Recognition of a DUF3892 protein by a helical minibinder

Target, a DUF3892 domain-containing protein from Halorubrum: MPNPDYVITEVSYDNDHSRITHVKRAVYDDSENTFGSESVTSRQTVVNSIESGDEYYTVPPDGNGGYTWGDSVDVVNINGEKFIRTDGNRVRGDNLGELPEF

Starting binder, 82 residues: SRKAAEKMIRKFDRVAKIHLRYIEEVGNEEIKERFKKYVKFLREKLMEELKEEGLSEEEMAEKRLEMVKILKKILEELLKEQ

Predicted starting complex, target first:
């Protein structure tokens, strides 16, 4: 069972839909298998958080008003540029899978 | 607790993994092997420090973050050599 520090519920992209600008994240509560209040968090804050050792998972809607476990979130570094991805591919671009946008 | 200590080791390992992937991009095999030795040393030291009785989770996190800071400094120094 995943036990991340944070979950990501929603994603926001720039006008060109080429890059993530913000996410909605919440602290995961392993003791209740729930998460707290969501907060809008910048892309850079997520990158710094992951690079400090914090673990992130996406949690897309389950279709019944709840959430299901998505994938772990990594930072990939290609020629000095950092990207946020769930698929592990070394591709220039952010990709958090299918999450609601805000 | 033992669960908290295990979490701190996993968080340290995630940082080390991120740095190793970066070295594969911009470094060389010599730097990679030297970095792995530092990771092993600091990981063992962290594991040893986390065995102390009576540590709060905050104290465990402080010990981990100090090791993370040292590891990042080592990465920066190794990459300057190339």
């Amino acid at each position: 069972m995943p036990n991340p520090d944070y979950v990501i519920t929603e994603v926001s992209y720039d006008n060109d839909h080429s890059r993530i600008t913000h996410v909605k994240r919440a602290v995961y509560d392993d003791s209740e298998n729930t998460f707290g209040s969501e907060s809008v968090t910048s892309r850079q804050t997520v990158v710094n958080s992951i690079e400090s050792g914090d673990e992130y998972y996406t949690v897309p809607p389950d279709g019944n008003g709840g959430y299901t476990w998505g994938d772990s979130v990594d930072v990939v570094n290609i020629n000095g540029e950092k990207f946020i991805r769930t698929d592990g591919n070394r591709v220039r671009g952010d990709n958090l899978g299918e999450l609601p946008e805000f | 607790s033992r669960k908290a200590a295990e979490k701190m080791i996993r968080k340290f390992d995630r940082v080390a993994k991120i740095h190793l992937r970066y070295i594969e991009e911009v470094g060389n095999e010599e730097i990679k092997e030297r970095f792995k030795k530092y990771v092993k040393f600091l990981r063992e030291k962290l594991m040893e420090e986390l065995k102390e009785e009576g540590l709060s989770e905050e104290e465990m996190a402080e010990k981990r973050l100090e090791m993370v800071k040292i590891l990042k400094k080592i990465l920066e120094e190794l990459l300057k050599e190339q």

The site centred on a helical stretch of the target, I50, E51 and S52, and the residues just after it, G53, D54 and E55. The target's D5 lay toward one end, and D74, N77 and R90 toward the other. Every structure and outcome described here was computed, and none was measured.

The starting binder laid its first helix across this surface. Its K7, K11 and R14 formed salt bridges with the acidic group of D5, D54 and E55, while its K3 paired with the target's D30. Further along, binder V15, I18 and Y22 rested against target S52, I50 and N77, respectively. Binder R21 paired with target D74, and binder E25 with target R90. From the third helix, binder R64 hydrogen-bonded to the backbone of target S52.

Each candidate was made by editing the baseline, meaning the best design up to that point, and was compared with it. Edits always refer to binder residues.

Candidate 1. The K11Y variant was predicted to bind far less tightly than the baseline. In the first helix, the lysine had formed salt bridges with target D5 and D54 and lain against G53. With tyrosine there, the complex could not be placed with confidence, so the new contacts were unknown. A bulky, neutral ring was presumably a poor substitute for a flexible cation between carboxylates. The starting design remained the baseline.

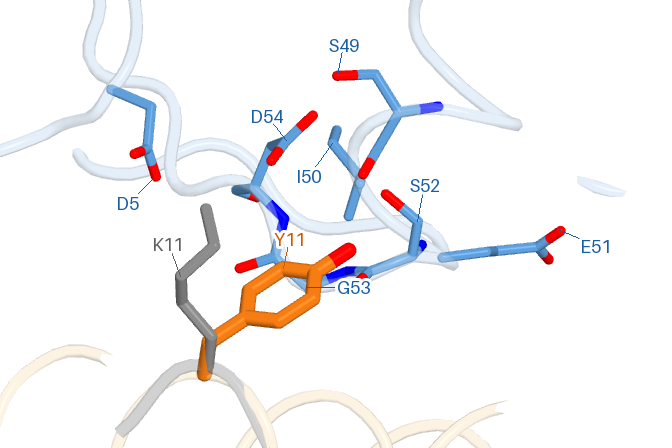
K11Y laid onto the earlier design's pose near target D5, G53 and D54, with the old side chain gray, the new one orange and target residues blue. The close-ups each come from a single predicted structure, whose polar contacts are dashed; the discussion ignores those that don't recur across predictions.

Candidate 2. With V15H, the predicted binding was weaker. The valine, midway along the first helix, had sat against target S52. Histidine exchanged that contact for a hydrogen bond to the backbone of target E51, and binder R14 came to rest on target G53. The new bond may not have repaid the loss of a close fit, since a polar group must shed water before it can pair at an interface. The edit was dropped.

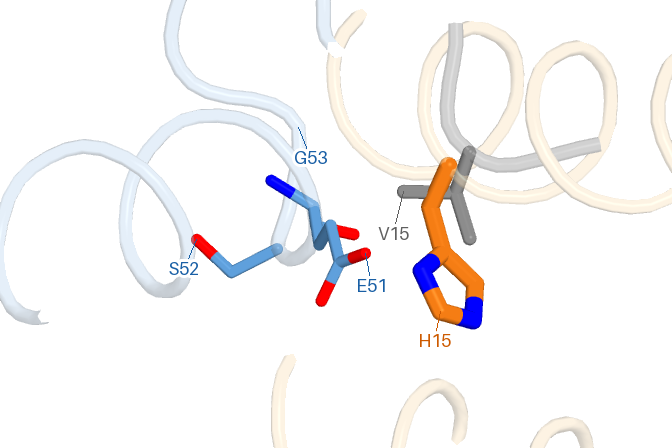
V15H beside target E51, S52 and G53.

Candidate 3. According to the model, K36L/K72H likely enhanced binding. Position 36 lay in the second helix and position 72 in the third, and neither touched the target consistently before or after. The visible change was at binder Y22, which gained a hydrogen bond to target E51 and packed against E51 and K82. The edits may have acted indirectly, by altering how the first helix was presented, but this candidate could not separate their effects. Both were carried into the new baseline.

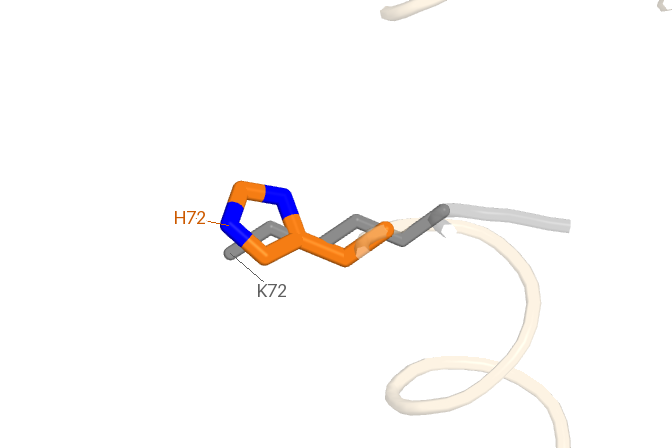
K72H, with no target residue close enough to be drawn.

Candidate 4. For Y22R/K40E/M47E, the prediction was much worse binding. Arginine at 22 still lay against target N77, but lost the tyrosine's hydrogen bond to E51 and its packing on E51 and K82. Although arginine could in principle pair with a glutamate, no such salt bridge appeared. Positions 40 and 47, in the second helix, made no lasting target contact in either form. Loss of the tyrosine was the most visible explanation, though the added negative charge could also have been unfavorable near an acidic target. None of the edits was kept.

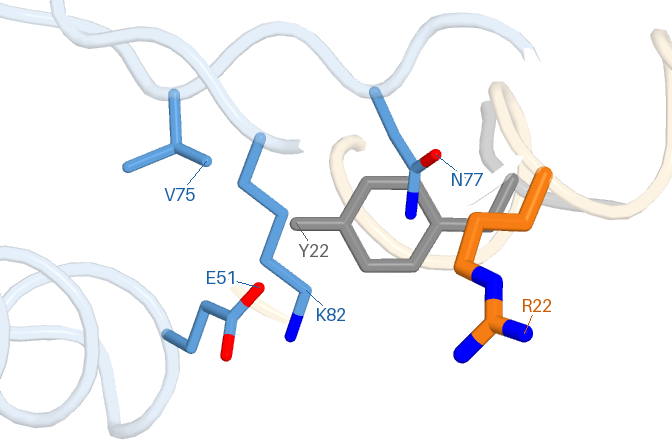
Y22R among target E51, V75, N77 and K82.

Candidate 5. The I18L variant was expected to bind about as tightly as the baseline. Leucine packed on target I50 and E51 just as isoleucine had, suggesting that either aliphatic shape suited this spot on the first helix. Binder E25 gained packing on target R90, while binder Y22 lost its hydrogen bond to target E51 and its packing on E51 and K82. Those tyrosine contacts could evidently lapse without a net penalty in this setting. The baseline kept its isoleucine.

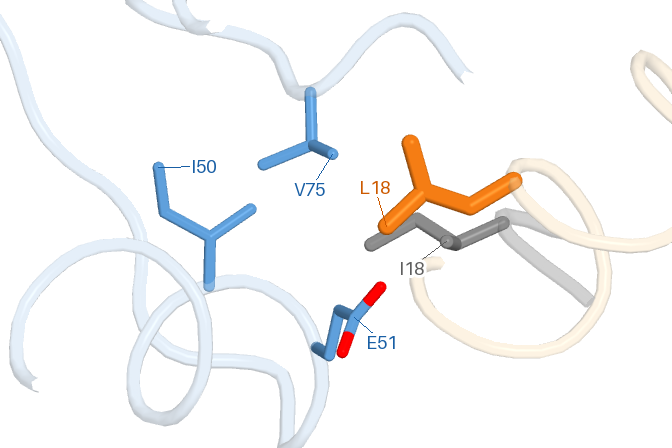
I18L next to target I50, E51 and V75.

Candidate 6. With Y22W, the modelled binding declined. Tryptophan retained the packing on target N77 but none of the tyrosine's contacts with E51 or K82. Binder I18 also slipped off target E51, although binder R14 gained a hydrogen bond to the backbone of target G53. An aromatic ring alone seemed insufficient: the larger indole lacked the hydroxyl and probably fitted the space differently. Tyrosine stayed.

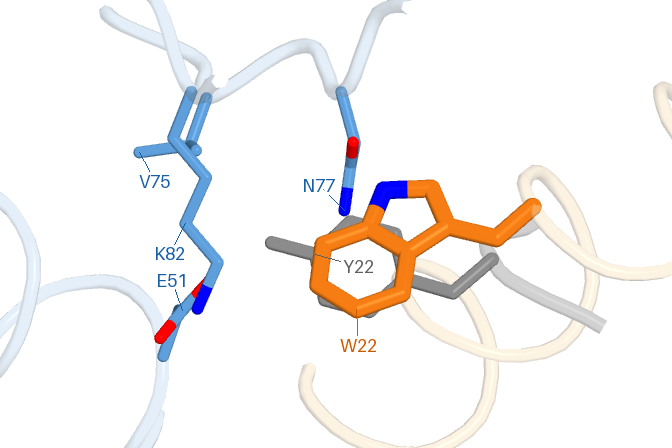
Y22W among target E51, V75, N77 and K82.

Candidate 7. The model suggested that K7R/V15Q/V68S had little net effect on binding. Arginine at 7 only grazed target D5, where lysine had formed a salt bridge, but binder R14 took up a bridge to D5 and added packing and a backbone hydrogen bond at target G53. Glutamine at 15 lay against target S52 as valine had. In the third helix, valine 68 had brushed target E51 and S52, and serine brushed only S52. Gains and losses may have cancelled, with one basic residue standing in for another. The baseline was unchanged.

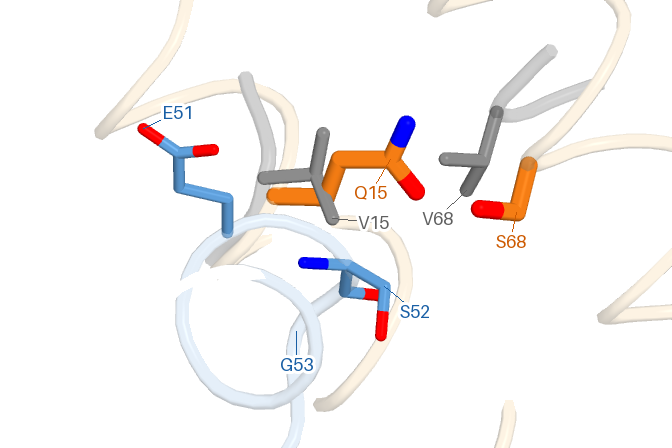
V15Q and V68S near target E51, S52 and G53.

Candidate 8. For Y22M, the computed verdict was far weaker binding. Methionine made only glancing contact with target N77, and the tyrosine's interactions with E51 and K82 disappeared. As a lone edit, it showed how much depended on this position. Together with the arginine and tryptophan variants, it suggested that the surface favored a flat ring of moderate size with a polar tip. The edit was discarded.

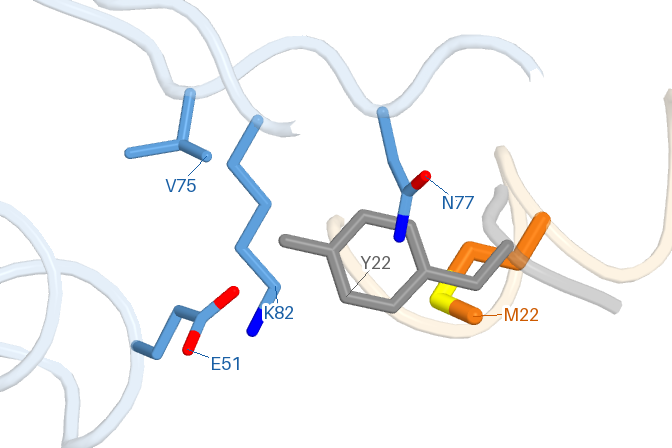
Y22M among target E51, V75, N77 and K82.

Candidate 9. The R21K variant was predicted to bind less tightly than the baseline. Arginine, late in the first helix, had formed a salt bridge with target D74, whereas lysine found no stable partner. Binder I18 and Y22 also lost their contacts with target E51, and new contacts from binder R14 to target G53 and binder E25 to target R90 did not make up the difference. Positive charge was apparently not enough without the reach and broad hydrogen-bonding edge of the guanidinium group. Arginine was retained.

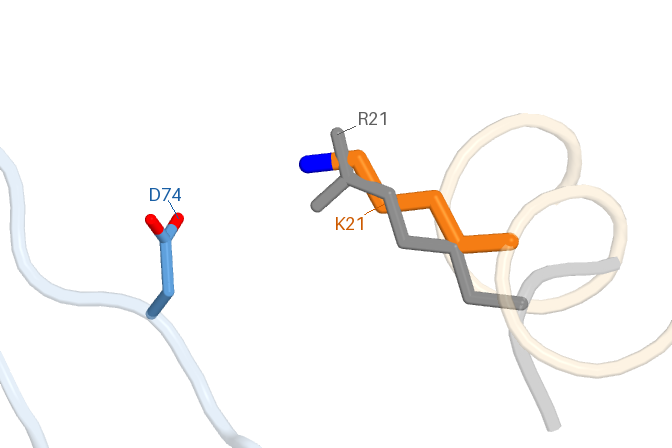
R21K near target D74.

Candidate 10. With R21I, the expected binding again fell. Isoleucine could not form the salt bridge to target D74 and merely brushed R90. Binder E25 gained packing on target R90, but binder I18 lost target E51 and binder Y22 lost target K82. A short hydrophobic side chain seemed to have little to offer this charged part of the surface, and it was not adopted.

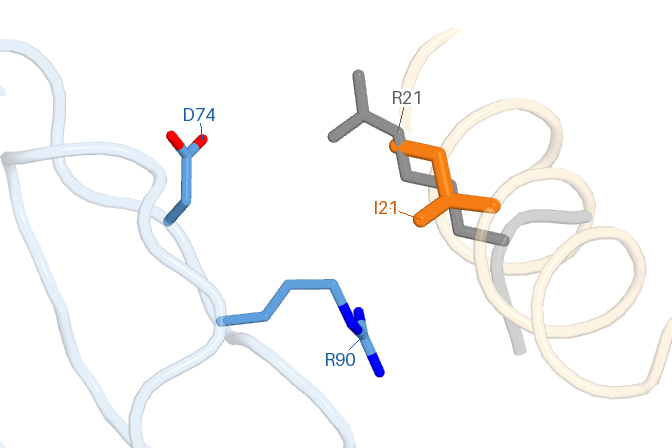
R21I near target D74 and R90.

Candidate 11. In the model, L65K likely diminished binding. The leucine, in the third helix, had made only a marginal contact with target S52, and lysine made no persistent contact at all. So small a change at the interface did not explain the result, though leucine may have helped support the binder's own structure. It stayed in the baseline.

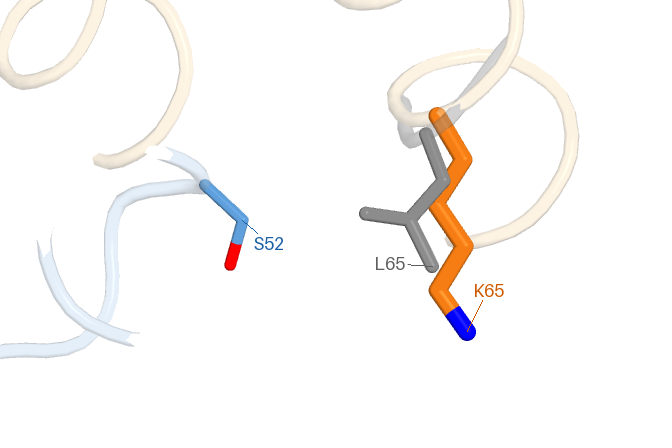
L65K near target S52.

Candidate 12. For K11S/E25Y, the prediction was worse binding. Serine at 11 packed on target G53 and hydrogen-bonded to its backbone, but gave up the salt bridges to D5 and D54. Tyrosine at 25 lay against target R90 in place of the glutamate's salt bridge. Binder R14 gained a backbone hydrogen bond at target G53 and binder V68 met target S52, while binder V15 and I18 lost their packing on the target's helical stretch. Removing charge pairs at both ends of the first helix may have loosened its middle, although the cost could not be divided between the edits. Both were dropped.

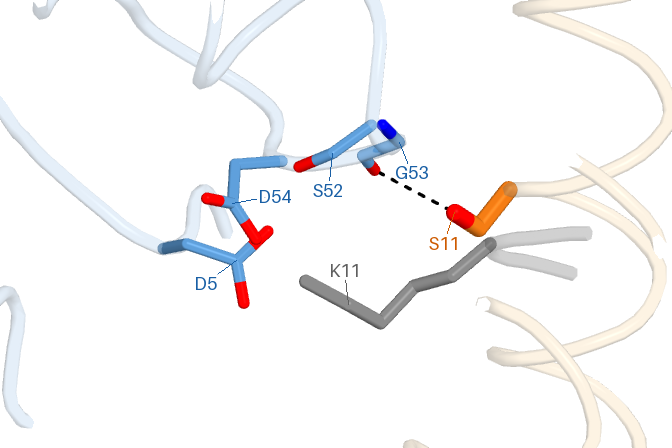
K11S near target D5, S52, G53 and D54.

Candidate 13. The R21D variant was computed to bind less tightly than the baseline. Aspartate lost the salt bridge to target D74 and came only into light contact with R90. Binder I18 and Y22 let go of target E51, while binder E25 gained packing on target R90. Charge repulsion was possible, but lysine and isoleucine had also scored below arginine, so the missing bridge to D74 was the simplest shared explanation. The baseline stood.

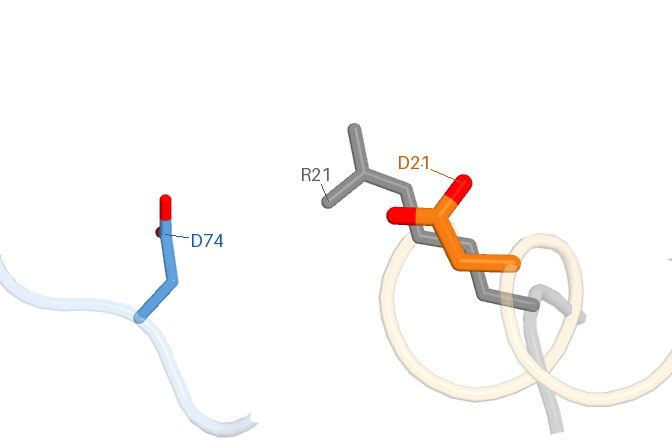
R21D near target D74.

Candidate 14. With R64H, the predicted binding improved. Histidine preserved the hydrogen bond that arginine had made from the third helix to the backbone of target S52. Binder H72, on the same helix, now hydrogen-bonded to the backbone of target E51. The more compact side chain may have let this helix settle against the target, whose backbone groups needed a donor but no formal charge. This candidate became the baseline.

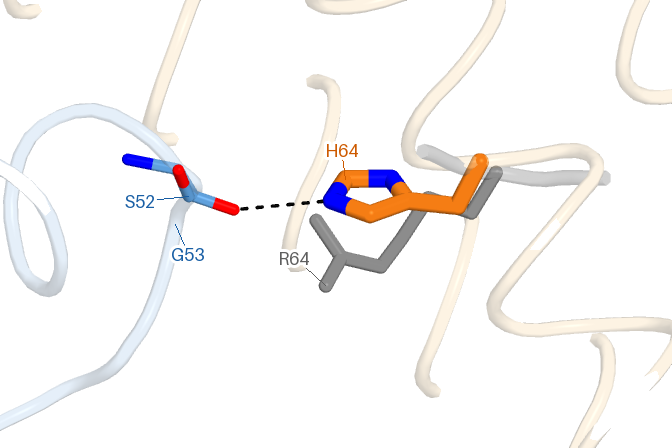
R64H beside target S52 and G53.

Candidate 15. The model indicated that H19N likely strengthened binding. The histidine, in the first helix, had only skimmed target E51, and asparagine had no regular contact with the target. No new interaction accounted for the gain, and any effect on the placement of neighboring side chains remained conjecture. The edit was carried forward.

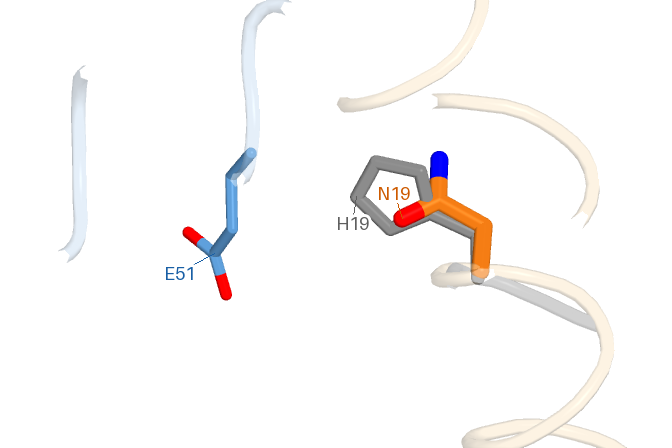
H19N near target E51.

Candidate 16. For I18L/N19L/K51G, the computed verdict was better binding. Leucine at 18 kept the packing on target I50 and E51. Binder positions 19 and 51, the latter in the second helix, stayed out of sustained contact with the target. I18L alone had been neutral in an earlier baseline, which hinted that the benefit came from the other edits or the combination. Leucine favors a helix more than asparagine does, but the contacts did not establish a cause. All three edits entered the baseline.

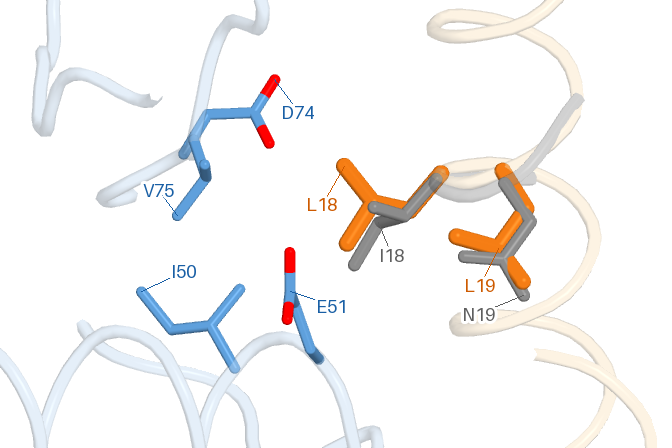
I18L and N19L near target I50, E51, D74 and V75.

Candidate 17. The K7I/Y22K/E25Y variant was predicted to bind far less tightly than the baseline. Isoleucine at 7 lost the salt bridge to target D5. Binder Y22 had by now been packing on target E51, V75 and N77 as well as hydrogen-bonding to E51, and lysine only grazed N77. Binder E25 had packed on target I78 and R90, hydrogen-bonded to the backbone of N79 and formed a salt bridge with R90; tyrosine kept just the packing on R90. Binder L18 also left target I50. The result agreed with earlier losses at position 22, but with contacts failing all along the helix, no single edit could be blamed. None was kept.

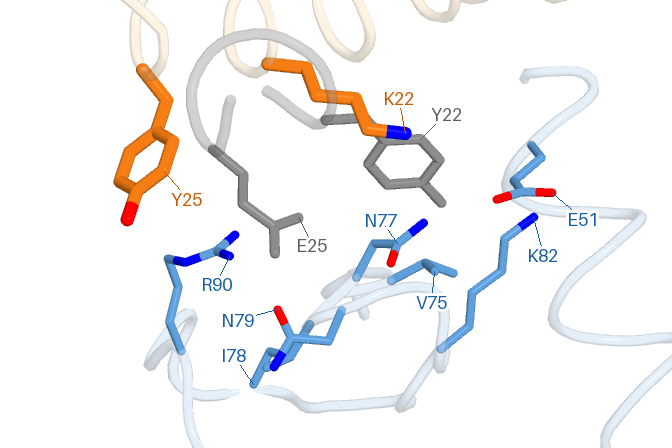
Y22K and E25Y near target E51, V75, N77, I78, N79 and R90.

Candidate 18. With L18F/H64Y, the modelled binding fell sharply. Phenylalanine lost the leucine's packing on target I50 and E51 and made only faint contact with D74. Tyrosine at 64 kept the hydrogen bond to the backbone of target S52, but binder H72 lost its hold on target E51. Binder K11 gained packing on target D54 while losing its bridge to D5. One or both of the larger rings may have displaced the binder, and both edits were set aside.

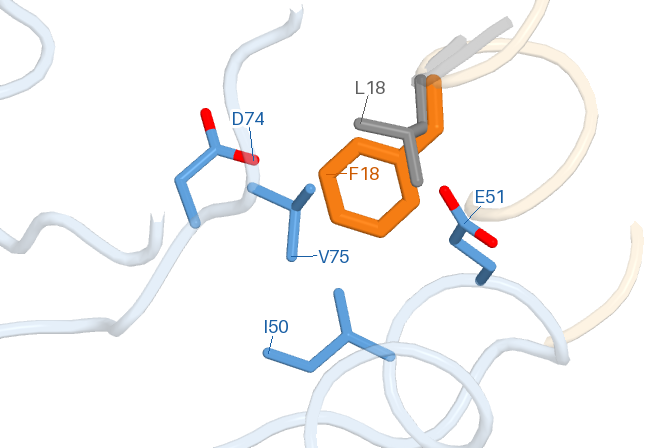
L18F near target I50, E51, D74 and V75.

Candidate 19. According to the model, H72K likely caused a large loss of binding. Restoring the original lysine preserved the hydrogen bond to the backbone of target E51, but removed the histidine's packing on that residue, and binder Y22 lost its own hydrogen bond to E51. That tyrosine bond had first appeared when H72 was introduced. The imidazole ring may therefore have helped hold the target's glutamate in place, in a way that a flexible lysine could not. Histidine was retained.

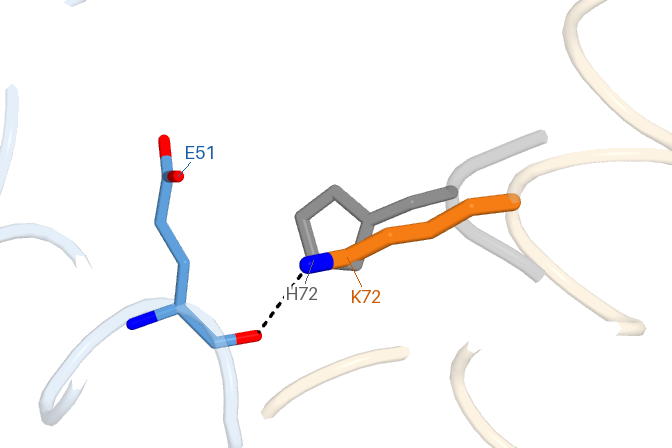
H72K beside target E51.

The best design overall was candidate 16, which was predicted to bind far better than the starting binder and had a confidently modelled interface. It differed from the start by I18L/H19L/K36L/K51G/R64H/K72H.

Final binder: SRKAAEKMIRKFDRVAKLLLRYIEEVGNEEIKERFLKYVKFLREKLMEELGEEGLSEEEMAEKHLEMVKILHKILEELLKEQ

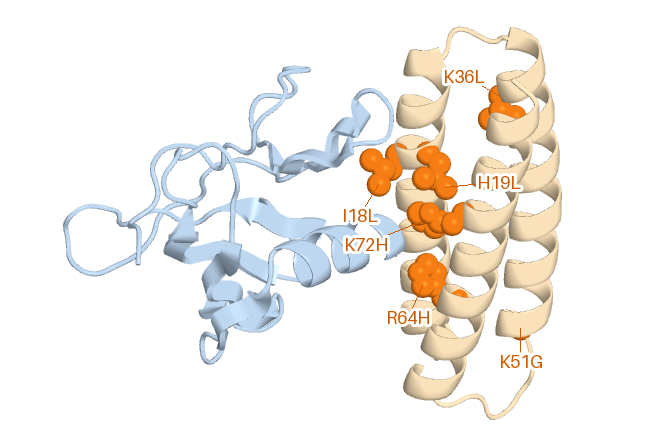
The whole final complex, with the target pale blue, the binder pale orange and the side chains that differ from the start shown as orange spheres.

For this target, the predictions favored a first helix with complementary charges at both ends. At one end, binder K7, K11 and R14 met target D5, D54 and E55, and the evidence was clearest for keeping lysine at 11. At the other, binder position 21 needed arginine to engage target D74. Glutamate at binder position 25 suited target R90 and the backbone of N79, though it was never replaced on its own.

Between these ends, the predictions favored close fit around the target's I50, E51 and S52. That meant valine at binder position 15, with glutamine tolerated in one combination, leucine or isoleucine at 18, and above all tyrosine at 22, reaching target E51, V75 and N77. On the binder's third helix, histidines at 64 and 72 suited the backbone of target S52 and E51, and leucine was preferred to lysine at 65. The changes to avoid were replacing the binder's Y22, R21 or H72, removing the charge at 11, and introducing histidine at 15 or larger rings at 18 and 64 together. Some predicted gains came from positions with little or no target contact, so the residues behind the interface also deserved attention.